The surface this antibody Fv covered on its target, a phosphopantetheine-binding protein from Streptomyces, was a helix and the loop after it, rich in acidic side chains with a few arginines and hydrophobic residues among them. All structures and outcomes here were computed, and none was measured in an experiment.

Target: MERTRRIREMLEEQFLIEFDGELTGRSDLFKAGVIDSFGYVQLLSSIEQEFSIHLKDEDFLKNILTSLESIDAFVATKIAERDDR

Starting design: VH: EVQLQESGPSLVKPSQTLSLTCSVTGDLIYRRKYSWIRKFPGNKLEYMGYISYSGSTNYHPSLKSRISITRDTSKNQHYLQLSSVTTEDTATYYCANGPQGYWGEGTLVTVSA VL: DIVLTQSPATLSVTPGDSVSLSCRASQSVDSYFHWYQQKSHESPRLLIKYASELLSGIPSRFSGSGSGTDFTLSINSVETEDFGMYFCQQKGSAPRTFGGGTKLEIK

Predicted structure:
């Protein structure tokens, strides 16, 4: 999907990684050492701008979005909420 | 712009160790996976292995006993050593940055008595 | 090791023809699959990543499709600069492997 590709490209460019059979869309990016709390906040801010969505302060403070798949699912939910308004 | 350049001897004798250097400009090697690939006469490509951003390595099983990929982050270089070479190791050797698809120019290494 | 089988081995075409190159994996690699072009006396160039994503700077006449085990590279209206070798690569399972290549040559 185009959304998933755009998020993956943001991760690849911001954190200088590639996805493969070892670092997959399900891989925990924090445990893999790819992203830290500062990088996470920057990524979410970039996602706000890229997809024209608003994230609450609590969204930045939770640490539940650890993978491409979970980030993609979260963004999909936020886009659906935006579009229902 | 990322640039990669292989360097080392073009002729190696059987049973010796082949040693090549990949010099990288325009990127920091400790932030990416870097790979060695070789192309045999007849256009067959073989992925030899990589060194990850953490310094961990992954090698093709057929080369595991003979290969070493290392790096020097202060020089922004990574290295290939292949021990106990034979004439079947004659190939053009490339280093590559996997995520962005940058390859060096390649260097032909001939293994001959 | 995952074996990648490219077909045909050689494809002879006239500039302006549209062509498709096939690569089949011996087991699923999901979409961790890439296409490279190599012209004579040059290093390989990445054309397509993740089966279908065209790299910046690659002409739009190139496209890729497929997932799992069956992958296709398409070139609409071949230009003279497109002749050369094309290789597929998988990164879905270690060791990473390449196909044997398809030579695209002028008829």
């Amino acid at each position: 999907m185009e959304r998933t590709r755009r998020i993956r490209e943001m991760l690849e460019e911001q954190f200088l990684i590639e996805f493969d059979g070892e670092l997959t869309g399900r891989s925990d990016l924090f445990k893999a050492g790819v992203i830290d709390s500062f990088g996470y906040v920057q990524l979410l801010s970039s996602i706000e701008q890229e997809f024209s969505i608003h994230l609450k302060d609590e969204d930045f403070l939770k640490n539940i979005l650890t993978s491409l798949e979970s980030i993609d699912a979260f963004v999909a939910t936020k886009i659906a909420e935006r579009d229902d308004r | 712009e990322v640039q990669l350049q292989e360097s080392g001897p073009s002729l190696v004798k059987p049973s010796q160790t082949l040693s090549l250097t990949c010099s990288v400009t325009g990127d920091l090697i400790y932030r990416r996976k870097y790979s060695w690939i070789r192309k045999f006469p007849g256009n067959k490509l073989e992925y030899m292995g990589y060194i990850s951003y953490s310094g961990s390595t992954n090698y093709h099983p057929s080369l595991k006993s003979r290969i070493s990929i290392t790096r020097d982050t202060s020089k922004n270089q990574h290295y290939l050593q292949l021990s106990s070479v034979t004439t079947e190791d004659t190939a053009t050797y490339y280093c590559a940055n996997g995520p962005q698809g940058y390859w060096g120019e390649g260097t032909l290494v001939t293994v001959s008595a | 090791d995952i074996v990648l089988t490219q077909s045909p081995a050689t494809l002879s075409v006239t500039p302006g023809d549209s062509v498709s190159l096939s690569c089949r994996a011996s087991q699923s690699v999901d979409s961790y699959f890439h296409w490279y072009q190599q012209k004579s006396h040059e290093s390989p160039r990445l054309l397509i990543k993740y089966a279908s994503e065209l790299l910046s700077g690659i002409p739009s006449r190139f496209s890729g499709s497929g997932s799992g085990t069956d992958f296709t590279l398409s070139i609409n209206s071949v230009e003279t600069e497109d002749f050369g070798m094309y290789f597929c690569q998988q990164k879905g399972s270690a060791p990473r492997t390449f196909g044997g290549g398809t030579k695209l040559e002028i008829k």

Positions are numbered sequentially along each chain, rather than by an antibody scheme. Antibody residues carry a VH or VL label, and unlabelled residues are the target's. Each design was built on and compared with the best so far, called the reference.

## VH Y50S and VL Y32M

The mutations were Y to S at VH position 50 and Y to M at VL position 32. The VH tyrosine had hydrogen-bonded to E22, while the VL tyrosine lay against F19, D20 and G21. Under this pair, predicted binding was far worse. No reliable pose emerged, and either lost ring could have been responsible.

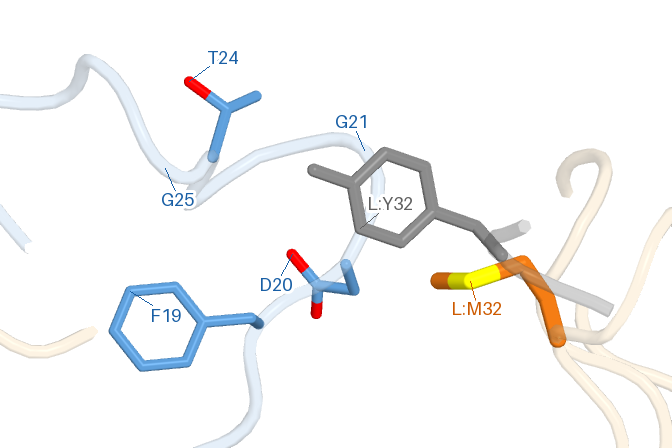
VL Y32M beside F19, D20 and G21, with the old side chain gray, the new one orange and target residues blue. Dashes in these pictures mark polar contacts in a single prediction; the text counts only contacts that most of the models share.

## VH R31K and VL Y32D

Next came R to K at VH position 31, which rested on L16, and Y to D at VL position 32, on the F19–G21 stretch. What happened to modelled binding was that it fell sharply. The complex could not be placed confidently. An aspartate near D20 might have been repelled, though the lysine's part was unknown.

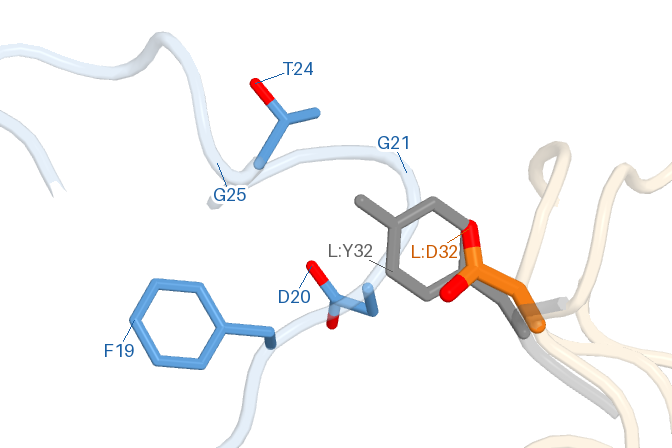
VL Y32D near F19, D20 and G21, with the variant laid onto the earlier design's pose.

## VH Y50S and VL E53H

Y to S at VH position 50, the partner of E22, was paired with E to H at VL position 53. That glutamate touched R5 and formed a salt bridge with R8, but sat near the like-charged E9. The thing to know about this pair is that it greatly weakened the predicted interaction. With no dependable pose, one can only suspect that the hydrogen bond or salt bridge was missed.

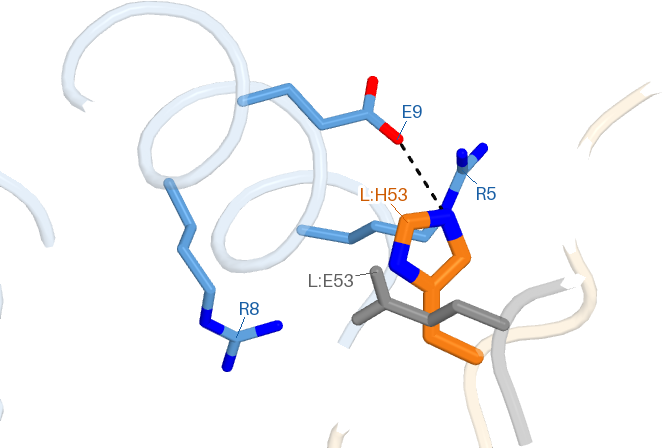
VL E53H beside R5, R8 and E9.

## VH Q100K and VL D30E

This design changed Q to K at VH position 100 and D to E at VL position 30. Neither original residue had a steady target contact. For this variant, the computed strength of binding grew, and it became the reference. VH K100 formed a salt bridge with E13, and VL E30 formed one with R26. Added charge at one site and added reach at the other probably both helped.

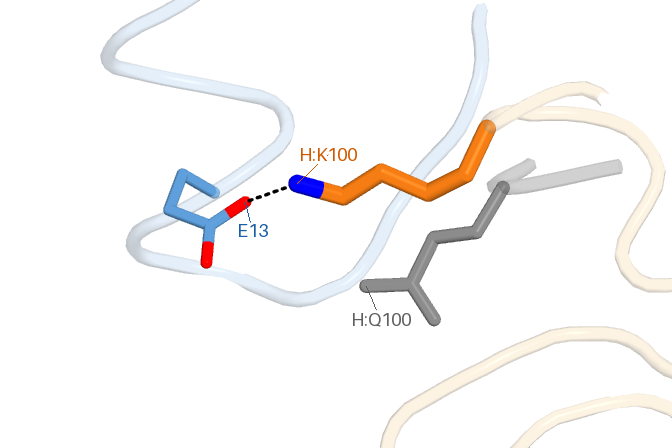
VH Q100K beside E13.

## VH Y53H and VH P99R

Y to H at VH position 53, which leaned on L16, came with P to R at VH position 99, which leaned on E18. Under these mutations, predicted binding was essentially unaffected, so the reference stood. The histidine stayed on L16, while the arginine touched E12 and paired with E13. VH K100 lost its own bridge to E13, suggesting that one contact had merely replaced another.

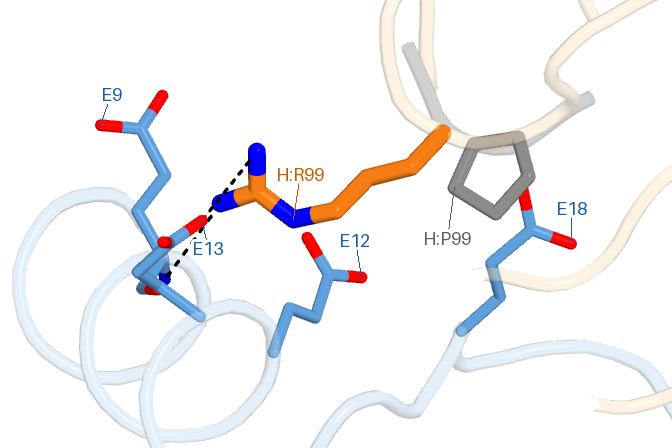
VH P99R among E9, E12, E13 and E18.

## VH K33R and VH P99R

Here K to R at VH position 33 joined P to R at VH position 99. Both old residues pressed against E18, and the lysine had salt bridges with E18 and D20. Modelled binding went down. VH R99 again reached E12 and E13, but VH R33 kept only the E18 bridge. Since the proline swap had been tolerated before, suspicion fell on the bulkier replacement for lysine.

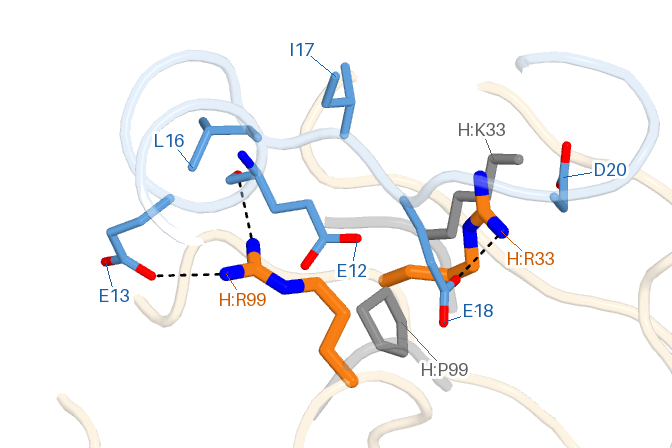
VH P99R and VH K33R near E12, E13, E18 and D20.

## VH G98V and VL Y32H

The mutations were G to V at VH position 98, which grazed E18, and Y to H at VL position 32. In the reference, this tyrosine covered F19, D20, G21 and T24 and hydrogen-bonded to the G25 backbone. The pair severely weakened the predicted interaction, leaving no trustworthy pose. Valine may have crowded CDR-H3, or histidine may have covered the target's loop poorly.

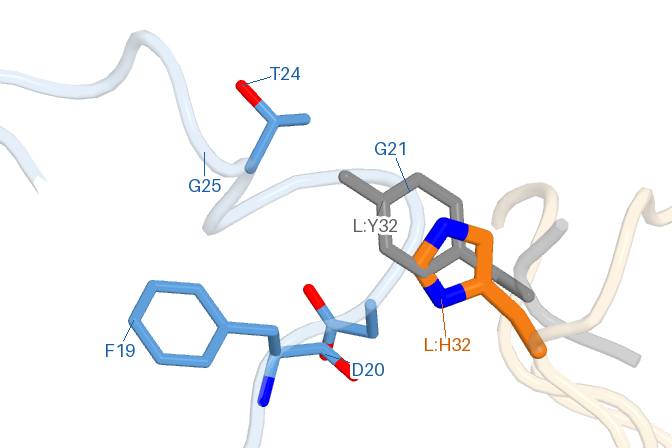
VL Y32H beside F19, D20, G21, T24 and G25.

## VH Y53H and VL K91L

Y to H at VH position 53, on L16, returned alongside K to L at VL position 91. The lysine had a salt bridge with E18 and a backbone hydrogen bond with G21. For this variant, expected binding strength grew, making it the new reference. The histidine added a hydrogen bond to the L16 backbone, while leucine kept the G21 bond and settled against D20. The lysine's charge was perhaps dispensable because VH K33 and VL R96 already served E18.

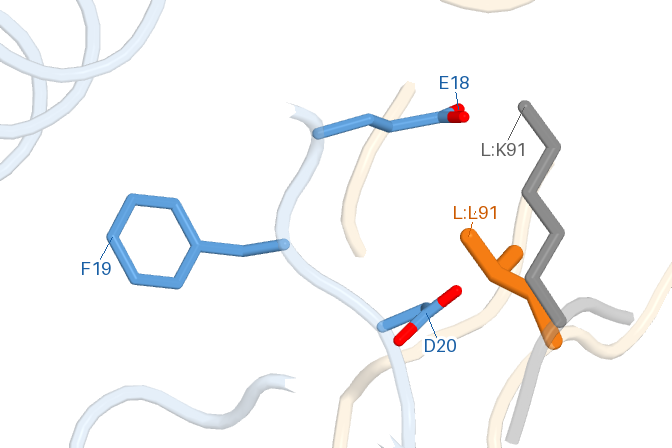
VL K91L beside E18, F19 and D20.

## VH R32G and VH K33R

This design changed R to G at VH position 32, a salt-bridge partner of E13, and K to R at VH position 33, which engaged E18 and D20. Under these mutations, predicted binding was worse. Glycine only brushed L16, and VH H53 lost its hydrogen bond. VH R33 kept both bridges this time but again failed to lie against E18, hinting that lysine's shape fitted better.

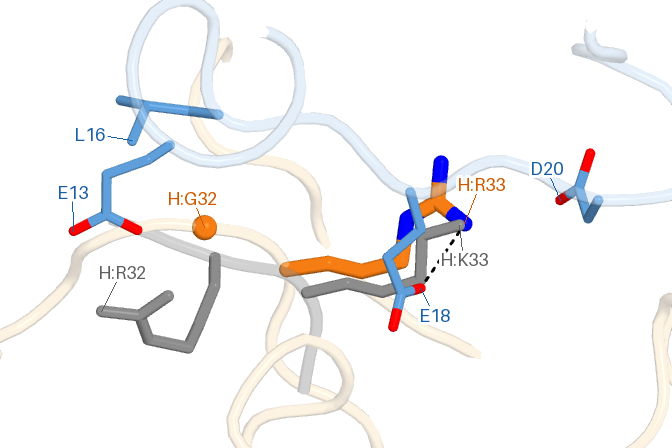
VH K33R and VH R32G near E13, L16, E18 and D20.

## VH H53Y and VH K100S

H to Y at VH position 53 and K to S at VH position 100 replaced the partners of L16 and E13, respectively. What happened to computed binding was that it dropped. Tyrosine touched L16 without the backbone hydrogen bond, serine made no lasting contact, and VH R31 also lost a bridge to E13. These polar losses plausibly added up.

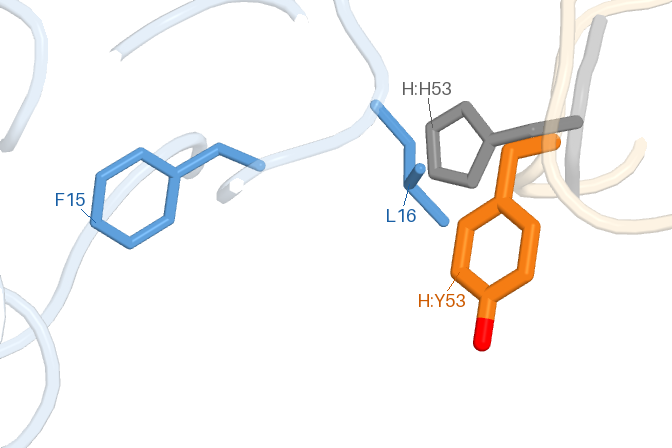
VH H53Y beside F15 and L16.

## VH R32P and VL R96K

R to P at VH position 32 was combined with R to K at VL position 96. The first arginine paired with E13, the second with E18 and D20. These mutations greatly weakened the modelled interaction. Lysine preserved both bridges, but the proline and VH R31 had none to E13, and VH H53 left L16. Despite new contacts elsewhere, proline may have distorted CDR-H1, although the lysine could not be cleared.

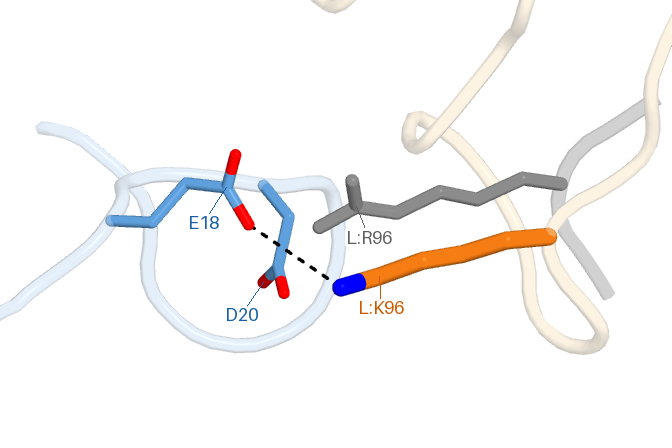
VL R96K beside E18 and D20.

## VL Y32F and VL Y50V

The mutations were Y to F at VL position 32, on the target's loop, and Y to V at VL position 50. The latter tyrosine lay against R8 and F19 and hydrogen-bonded to E12 and the F19 backbone. For this variant, predicted binding strength shrank drastically. Phenylalanine kept its packing and lost only the G25 bond, whereas valine hardly reached R8, making it the likelier cause.

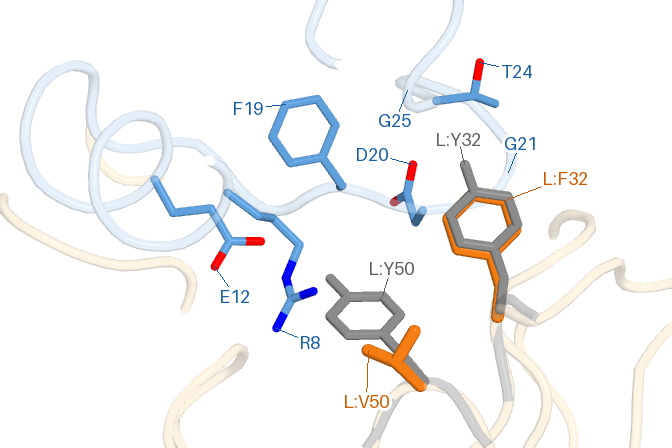
VL Y32F and VL Y50V near R8, E12, F19, D20 and G25.

## VH R31Y and VL Y50E

R to Y at VH position 31, then paired with E13, came with Y to E at VL position 50, which spanned R8, E12 and F19. Under this pair, expected binding was far worse. The new tyrosine rested on L16 with no salt bridge, and glutamate kept only the R8 contact. Like valine, it seemed unable to replace a ring and hydroxyl together.

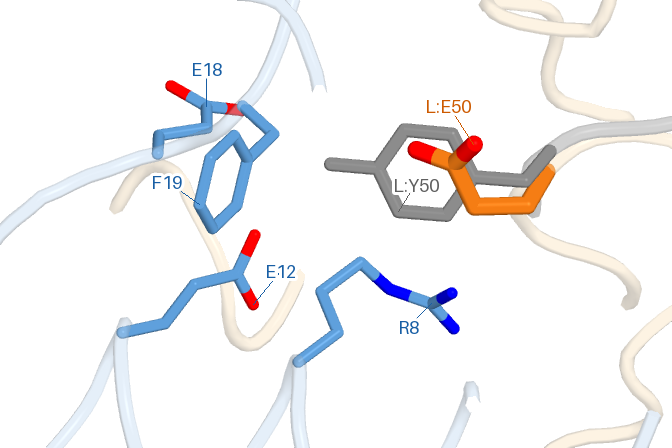
VL Y50E among R8, E12, E18 and F19.

## VH P99S and VL R96V

This design changed P to S at VH position 99, against E18, and R to V at VL position 96, which bridged E18 and D20. Computed binding fell steeply. Serine still touched E18, but valine made no steady contact, and VL L91 lost its bond to G21. Removing a positive charge from between two acids was the likely problem.

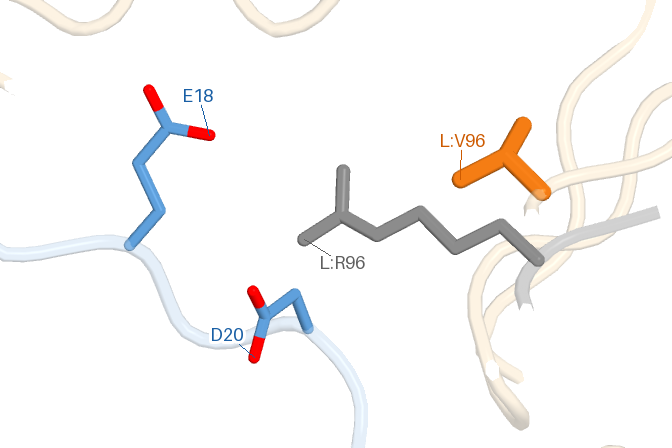
VL R96V beside E18 and D20.

## VH Y30N and VH R32G

Y to N at VH position 30, which skimmed L16, was paired with R to G at VH position 32, a partner of E13. The thing to know about this pair is that it strengthened the predicted interaction, and it became the reference. Asparagine still skimmed L16 and glycine made no steady contact, but VH R31 now lay against L16. The contacts explained little, though glycine may have let CDR-H1 settle. The gain also pointed to VH K33R as the trouble in the earlier glycine design.

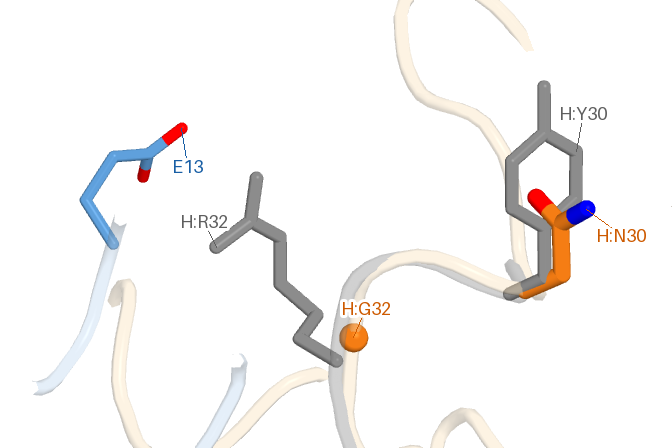
VH Y30N and VH R32G near E13.

## VH N58S and VL Y32F

N to S at VH position 58, in faint contact with E22, joined Y to F at VL position 32, which covered the loop and bonded to G25. For this variant, modelled binding strength persisted, and the reference stayed. Serine had no steady contact, while phenylalanine kept the packing without the hydrogen bond. The ring apparently mattered more than its hydroxyl, further implicating VL Y50V in the earlier drop.

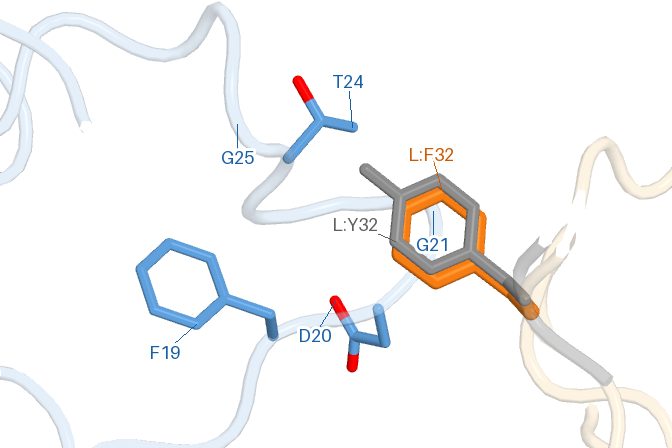
VL Y32F beside F19, D20, G21, T24 and G25.

## What the target wants

The best design carried VH Y30N, R32G, Y53H and Q100K with VL D30E and K91L. It had a confidently modelled interface and was predicted to bind far better than the start.

Final design: VH: EVQLQESGPSLVKPSQTLSLTCSVTGDLINRGKYSWIRKFPGNKLEYMGYISHSGSTNYHPSLKSRISITRDTSKNQHYLQLSSVTTEDTATYYCANGPKGYWGEGTLVTVSA VL: DIVLTQSPATLSVTPGDSVSLSCRASQSVESYFHWYQQKSHESPRLLIKYASELLSGIPSRFSGSGSGTDFTLSINSVETEDFGMYFCQQLGSAPRTFGGGTKLEIK

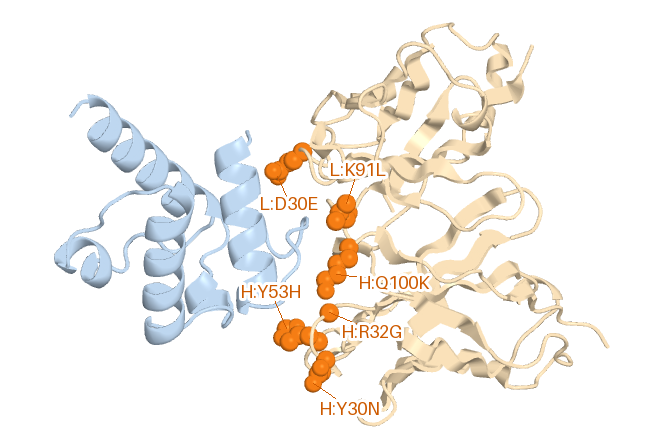
The final complex, with the target pale blue, the binder pale orange and side chains that differ from the start as orange spheres.

The predictions favored aromatic rings around F19: tyrosine at VL 50, and tyrosine or phenylalanine at VL 32. They favored positive charges facing the target's acids, with VH K33 and VL R96 at E18 and D20, and VH R31 at E13. VH K100 arrived in an improved design, though its bridge was absent from the final model. Glutamates at VL 30 and VL 53 suited R26 and R8, while VH H53 and VL L91 combined packing with hydrogen bonds to the target's backbone.

Because mutations came in pairs, individual blame remained uncertain. Still, the predictions argued against replacing those VL rings with smaller or acidic side chains, removing VH Y50 or VL R96, and putting proline at VH 32 or arginine at VH 33. Extra salt bridges were no guarantee of better predicted binding, and the fit of each side chain appeared to matter as much as its charge.